Interviewer: The target is a bacterial corrinoid adenosyltransferase: MVTWRTGSGDRGMTDLLGRRRVSKSDAIIEALGDVDEATSHIGLARAAVSWGGEWGPGVLEQVQRDLYGLMSELAMPPNHSQAHRLPTDRLEWLDQTLVDLKGRIAIPNEFVLPGSTVGGGHLDVARAVVRRAERAVVRVLEASADDPDLGYPTNPILSSYLNRLSLVLYFMARLQEAESGDPPRLASSQPS

The starting minibinder is: MTIEEYIEMQLGKEGKTLDQISEIAQDIGLFYFFTGDAEGALALARKLLAAVKDNPKKMRRARMRLLHSFLPEEVKEEVKKIN

Backbone model:
């Protein structure tokens, strides 16, 4: 038996997954890592003590549960034994959450400067990470369309959910800042 | 700088990569989200598609990302018609 460094064990899980199609496997692995990073930042923001009630943290917890389902779908091996897909109603819930957020917090039509609160900062980091994850998922979906025999994810809700989520996280950061009493600064508000 | 002005600046850049095209499409959805301006969002979407019309791969990327962005159905229907 060879050691980890000289035998089949040295190829590891990444080697086993990545040898199929380098660009597709890399994009799935990238998206999973990005979503995992994003949900971790969301969790830190949810734990912030300065929420004005349970609605904000409740939205973030549900987003984390949806992201778990999204990661599970991305990681699922190809099959059709009743594969469970992130359903349209999760995207509909997210769209309704955006409507609700617009009723809870007014957002300027200008870029804000992140970092007025630690919780808002984490949400702005998560937003940026989600935008990166969306791009990786788009590459997965394009590759799947180009070569259906690979059996990789085809569900467009995955990219649409991440797209909407970046908007939700933008508003959640502003809401958390407002509920903390530390409103954001506009990037354009300082004269030079 | 407004989000519209930022998107116009991005649209003016030369040699856009596929990732930059995706980001512009995401930002057009953000513009619509903040403003509710469907006509403005369509105008920006037309500019993006026109900017990449001579590259079929970039055109396909731009159209797909616009169709998956937070845009009203009437804007998405118009995006589908642009060649």
């Amino acid at each position: 038996m060879v050691t980890w460094r000289t035998g089949s064990g040295d190829r590891g899980m990444t080697d086993l997954l990545g040898r199929r199609r380098v660009s597709k496997s890399d994009a799935i692995i990238e998206a999973l890592g990005d979503v995992d990073e994003a949900t971790s930042h969301i969790g830190l923001a949810r734990a912030a003590v300065s929420w004005g009630g349970e609605w904000g943290p409740g939205v973030l917890e549900q987003v984390q549960r949806d992201l778990y389902g999204l990661m599970s779908e991305l990681a699922m091996p190809p099959n059709h034994s009743q594969a469970h897909r992130l359903p349209t109603d999760r995207l509909e819930w997210l769209d309704q959450t955006l409507v609700d957020l617009k009723g809870r917090i007014a957002i300027p039509n200008e870029f804000v400067l992140p970092g007025s609160t630690v919780g808002g900062g984490h949400l702005d980091v998560a937003r940026a990470v989600v935008r990166r994850a969306e791009r990786a998922v788009v590459r997965v979906l394009e590759a799947s369309a180009d070569d259906p025999d690979l059996g990789y994810p085809t569900n467009p809700i995955l990219s649409s959910y991440l797209n909407r989520l970046s908007l939700v996280l933008y508003f959640m950061a502003r809401l958390q800042e407002a509920e903390s009493g530390d409103p954001p600064r506009l990037a354009s508000s300082q004269p030079s | 700088m407004t989000i519209e002005e930022y998107i116009e600046m991005q649209l003016g850049k030369e040699g856009k990569t596929l990732d930059q095209i995706s980001e512009i499409a995401q930002d057009i959805g953000l513009f619509y989200f903040f403003t509710g301006d469907a006509e403005g969002a369509l105008a920006l979407a037309r500019k993006l598609l026109a900017a990449v019309k001579d590259n079929p791969k970039k055109m396909r990327r731009a159209r797909m990302r616009l169709l998956h962005s937070f845009l009203p159905e009437e804007v998405k229907e118009e995006v589908k018609k642009i060649n």

Designer: Every structure and binding outcome here is a computer prediction, not a measurement.

Interviewer: What do Gly36Asp and Arg65Gln do to the binder?

Designer: Loop residue Gly36 has no stable contact, while Arg65, in helix 4, lies against target Val138 and salt-bridges Glu134. Predicted binding is greatly improved, making this the current lead. Gln65 hydrogen-bonds to Glu134 and Asp36 finds no steady partner, but neither can be credited separately.

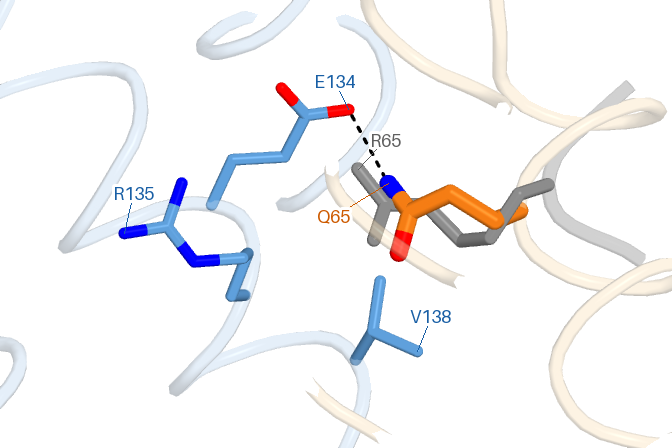
Arg65Gln near target Glu134, Arg135 and Val138, with the old side chain gray, the new one orange and target residues blue. These views use one predicted model apiece and draw its polar contacts as dashes; the discussion ignores those that don't recur across predictions.

Interviewer: And Phe34Met on that lead?

Designer: Phe34, in helix 2, rests against target Ile107 and Tyr170. Predicted binding is much weaker. No reliable pose emerges, suggesting that a flexible chain cannot replace the ring on this hydrophobic patch.

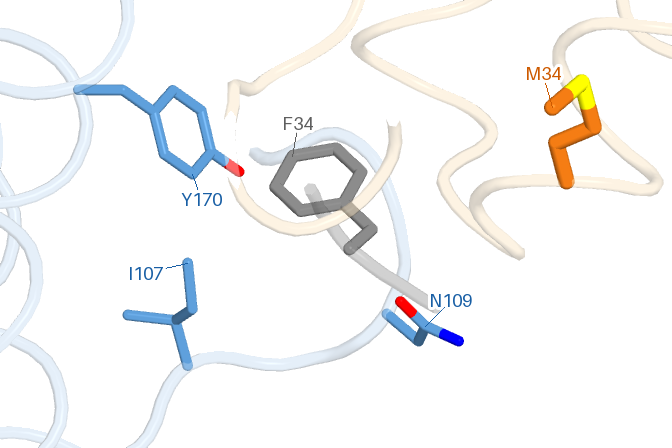
Phe34Met overlaid on the lead's pose, near target Ile107 and Tyr170.

Interviewer: What about Glu23Gln with Ser69Tyr?

Designer: Glu23, in helix 2, salt-bridges target Arg135, and loop residue Ser69 grazes target Asn163 and Arg164. The design underperforms badly in silico. Tyr69 reaches target Glu134, Ser159 and Asn163, but the lost salt bridge may matter more.

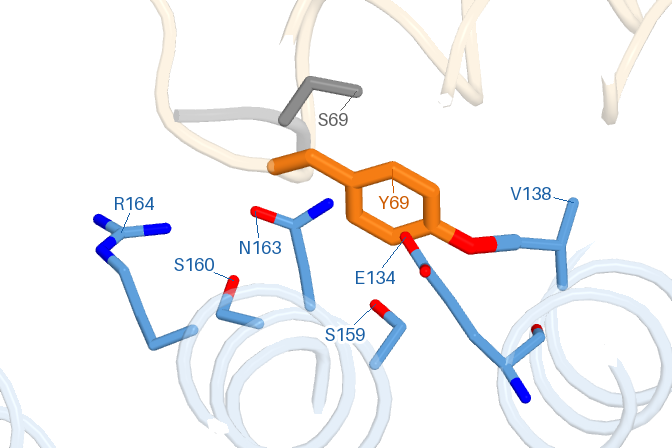
Ser69Tyr near target Glu134, Ser159 and Asn163.

Interviewer: How do Gln26Glu and Asp36Thr fare?

Designer: Gln26, in helix 2, hydrogen-bonds to target Glu134, Arg135 and the Arg131 backbone; Asp36 has no steady partner. Predicted binding is reduced. Glu26 trades those bonds for an Arg131 salt bridge and may be repelled by Glu134, while Thr36 only brushes target Lys102.

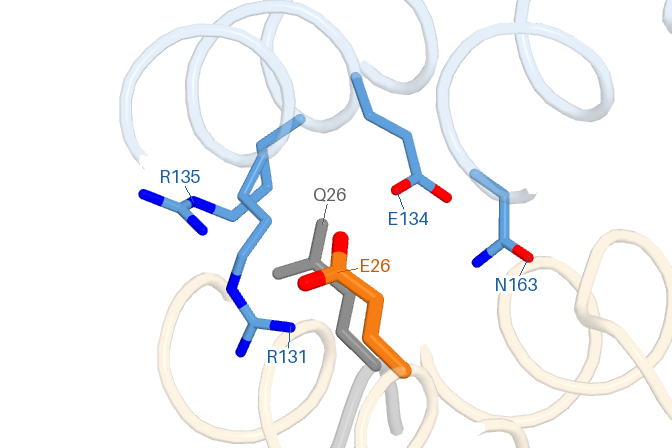
Gln26Glu beside target Arg131, Glu134 and Arg135.

Interviewer: Suppose Glu23Gln comes with Arg61Glu?

Designer: Glu23 pairs with target Arg135, and Arg61, in helix 4, with target Glu142. The combination is predicted to be strongly deleterious. It has no dependable pose, plausibly because both charge pairs are removed.

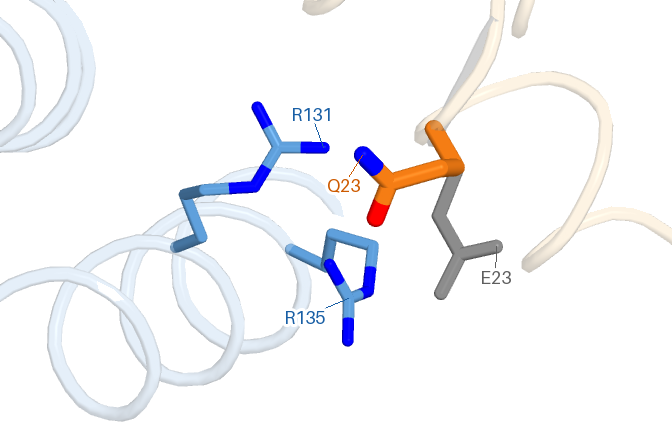
Glu23Gln overlaid on the lead's pose, near target Arg131 and Arg135.

Interviewer: And Phe33Ala with Phe34Val?

Designer: In helix 2, Phe33 contacts target Leu167 and Phe171, while Phe34 meets target Ile107 and Tyr170. Predicted binding is sharply reduced. No convincing complex forms, perhaps because too much hydrophobic surface is lost.

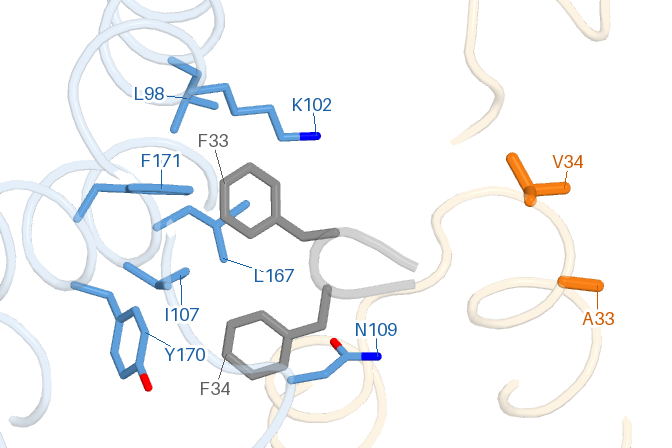
Phe33Ala and Phe34Val overlaid on the lead's pose, near target Ile107, Leu167, Tyr170 and Phe171.

Interviewer: What if Phe33Ala is paired with His68Ala?

Designer: Phe33 has those same contacts, and His68, in helix 4, touches target Pro156 and hydrogen-bonds to Ser159. Predicted binding is far weaker. The pose is uncertain, and either truncation could be responsible.

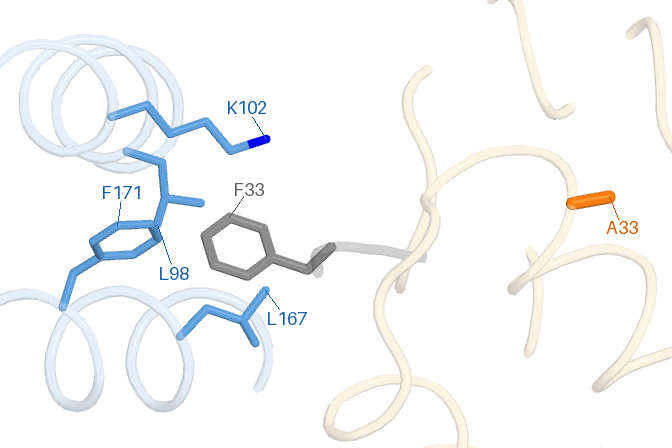
Phe33Ala overlaid on the lead's pose, near target Leu167 and Phe171.

Interviewer: What does Ile3Met do?

Designer: Ile3, in helix 1, sits against target Phe111. The mutation is predicted to be highly deleterious. Without a trustworthy pose, I can only infer that branched isoleucine fits that ring better than flexible methionine.

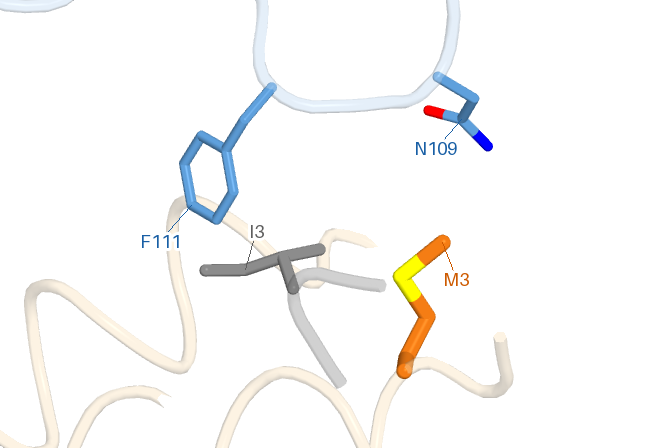
Ile3Met overlaid on the lead's pose, near target Asn109 and Phe111.

Interviewer: And Ser22Gln?

Designer: Ser22, in helix 2, touches target Arg135. Predicted binding is much stronger, so Gln22 joins Asp36 and Gln65 in the current lead. It hydrogen-bonds to the Arg135 backbone, probably thanks to its longer reach, and binder Asp19 gains a salt bridge to that arginine.

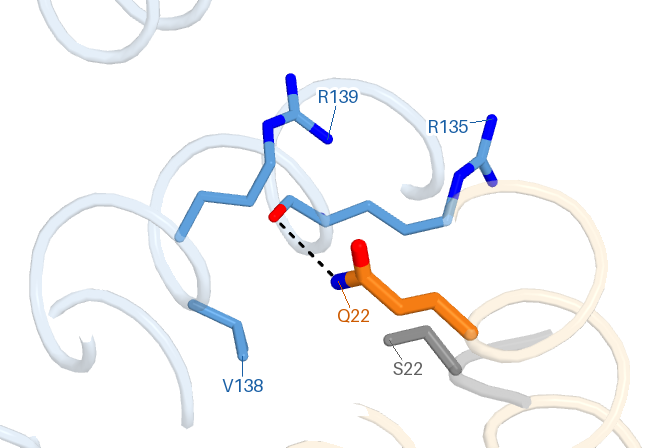
Ser22Gln near target Arg135, Val138 and Arg139.

Interviewer: How about Gln26Tyr with Arg60Tyr?

Designer: Gln26 bonds to target Arg131, Glu134 and Arg135, while Arg60, in helix 4, salt-bridges target Glu142 and Asp146. This design greatly underperforms in silico. Both tyrosines touch the target but lose those polar bonds, which packing apparently cannot replace.

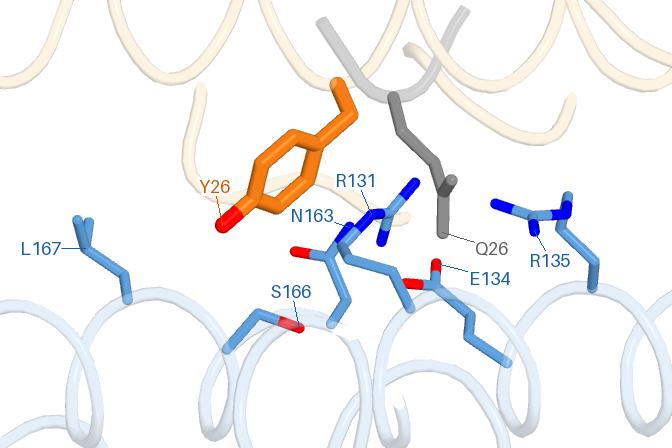
Gln26Tyr near target Arg131, Asn163 and Ser166.

Interviewer: What does Phe33Ala do alone?

Designer: In the current lead, Phe33 nestles among target Leu98, Lys102, Leu167 and Phe171. Predicted binding is greatly reduced. No reliable pose remains, so the ring seems to be an anchor in this sequence.

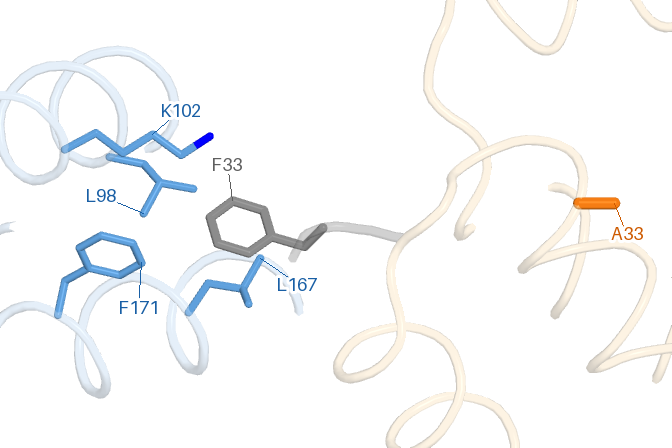
Phe33Ala overlaid on the lead's pose, near target Leu98, Lys102, Leu167 and Phe171.

Interviewer: And Gln22Trp with His68Tyr?

Designer: Gln22 bonds to the target's Arg135 backbone; His68 contacts target Val138, Pro156 and Ser159. Predicted binding is much weaker. Both new rings find packing, and Tyr68 makes backbone hydrogen bonds with target Ser160 and Arg164. Losing the hydrogen bonds to Arg135 and Ser159 may outweigh that.

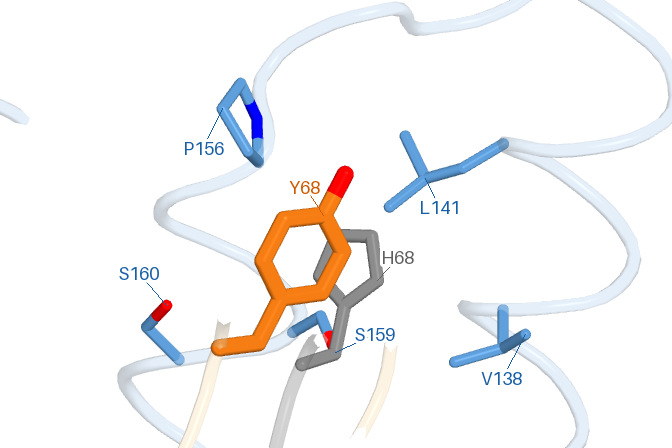
His68Tyr near target Pro156, Ser159 and Ser160.

Interviewer: What happens with Ile3Phe and Gln65Tyr?

Designer: Ile3 touches target Phe111, and Gln65 hydrogen-bonds to target Glu134. The pair is predicted to be strongly deleterious. Phe3 spreads across target Asn109, Glu110 and Phe111, while Tyr65 meets Glu134 and Val138 without the hydrogen bond. That loss may contribute, but the contacts give no clear explanation.

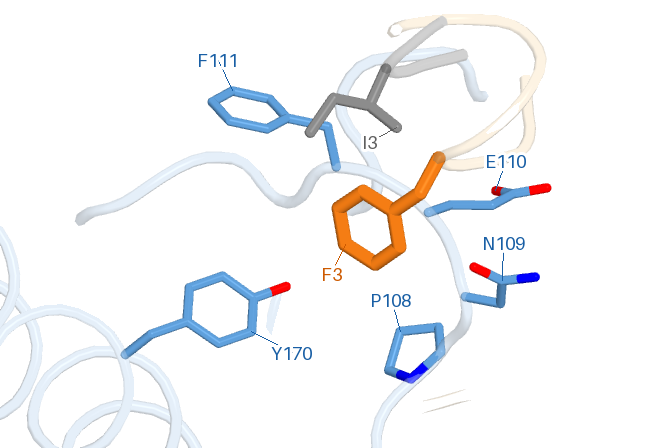
Ile3Phe beside target Asn109, Glu110 and Phe111.

Interviewer: What about Phe33Ala with Phe70Asn?

Designer: Phe33 occupies the target patch around Leu167 and Phe171. Loop residue Phe70 lies against target Arg164 and Leu167, with a backbone hydrogen bond to Asn163. The design outperforms the current lead in silico and replaces it. Asn70 keeps those contacts, while Ala33 touches Leu167 and makes a backbone hydrogen bond with target Lys102, which now salt-bridges binder Asp36. Since Phe33Ala alone is deleterious, Asn70 appears to rescue it, perhaps by letting the binder settle differently.

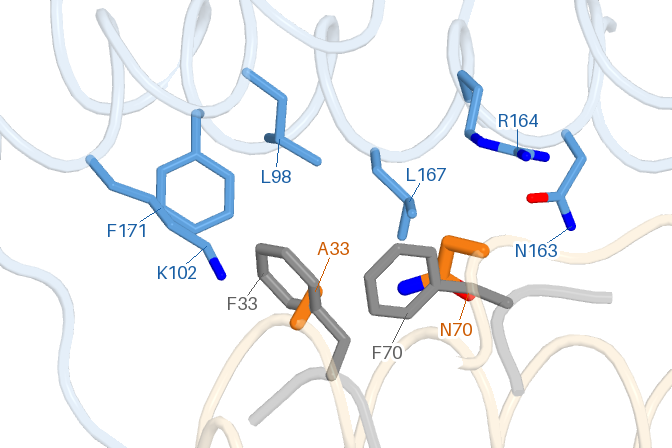
Phe33Ala and Phe70Asn near target Lys102, Asn163, Arg164 and Leu167.

Interviewer: How do Thr2Ala and Gln22Asp fare?

Designer: Thr2, at the binder's tip, grazes target Asn109 and Glu110, and Gln22 bonds to the target's Arg135 backbone. Predicted binding is weaker. Ala2 just brushes Asn109, while Asp22 touches Arg135 without the bond, possibly because it is too short.

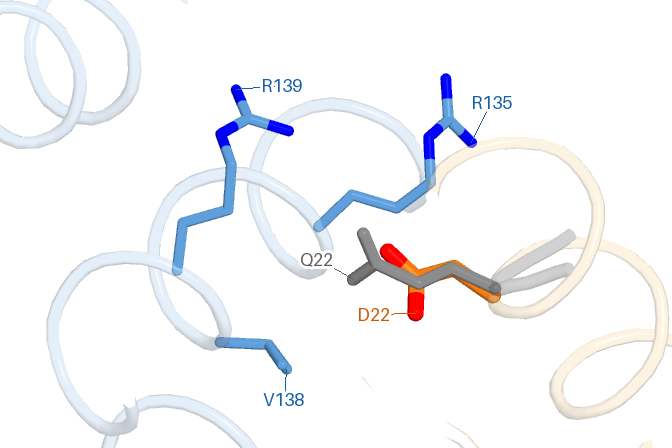
Gln22Asp near target Arg135, Val138 and Arg139.

Interviewer: And Arg60Lys with Lys76Asp?

Designer: Arg60 touches target Glu142 and salt-bridges Asp146; Lys76, in helix 5, sits near the like-charged target Arg164. Predicted binding is sharply reduced. Neither new residue holds a contact, and the pose shifts, costing binder Leu30 and Ala33 their contacts. Arginine's reach may matter, though neither mutation is tested alone.

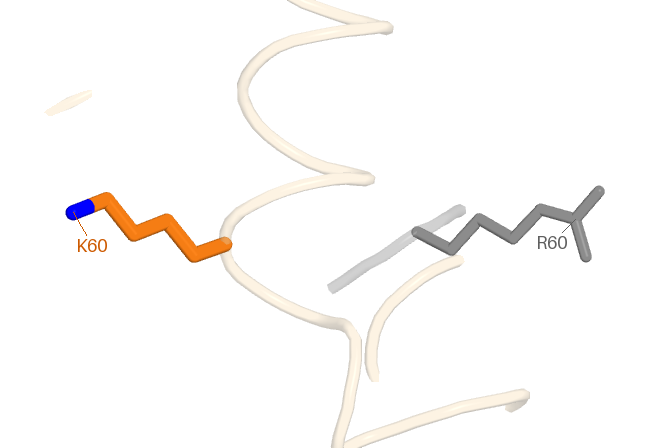
Arg60Lys with the earlier binder overlaid on the new pose and no target residue close enough to draw.

Interviewer: Which design is best overall?

Designer: The one carrying Ser22Gln, Phe33Ala, Gly36Asp, Arg65Gln and Phe70Asn, with predicted binding far stronger than at the start: MTIEEYIEMQLGKEGKTLDQIQEIAQDIGLFYAFTDDAEGALALARKLLAAVKDNPKKMRRARMQLLHSNLPEEVKEEVKKIN

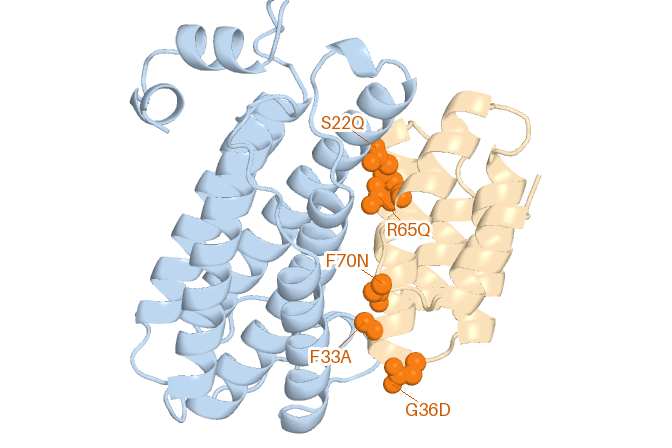
The final complex, with the target pale blue, the binder pale orange and the mutated side chains as orange spheres.

Interviewer: What does this target want from a binder?

Designer: The predictions favor a polar center with matched charges. Binder Asp19, Glu23 and Asp27 face the target's Arg131, Arg135 and Arg139 cluster, while binder Arg60 and Arg61 pair with target Asp146 and Glu142. Glutamines at 22, 26 and 65 supply hydrogen bonds around target Glu134 and Arg135.

They also favor specific hydrophobic contacts: Ile3 on target Phe111, and Phe34 on target Ile107 and Tyr170. Position 33 depends on context, with alanine favored only alongside Asn70.

Designs that remove the central acidic bridge at 23, swap polar bonds for aromatic bulk, or put methionine at 3 or 34 are disfavored, although paired mutations leave individual contributions uncertain.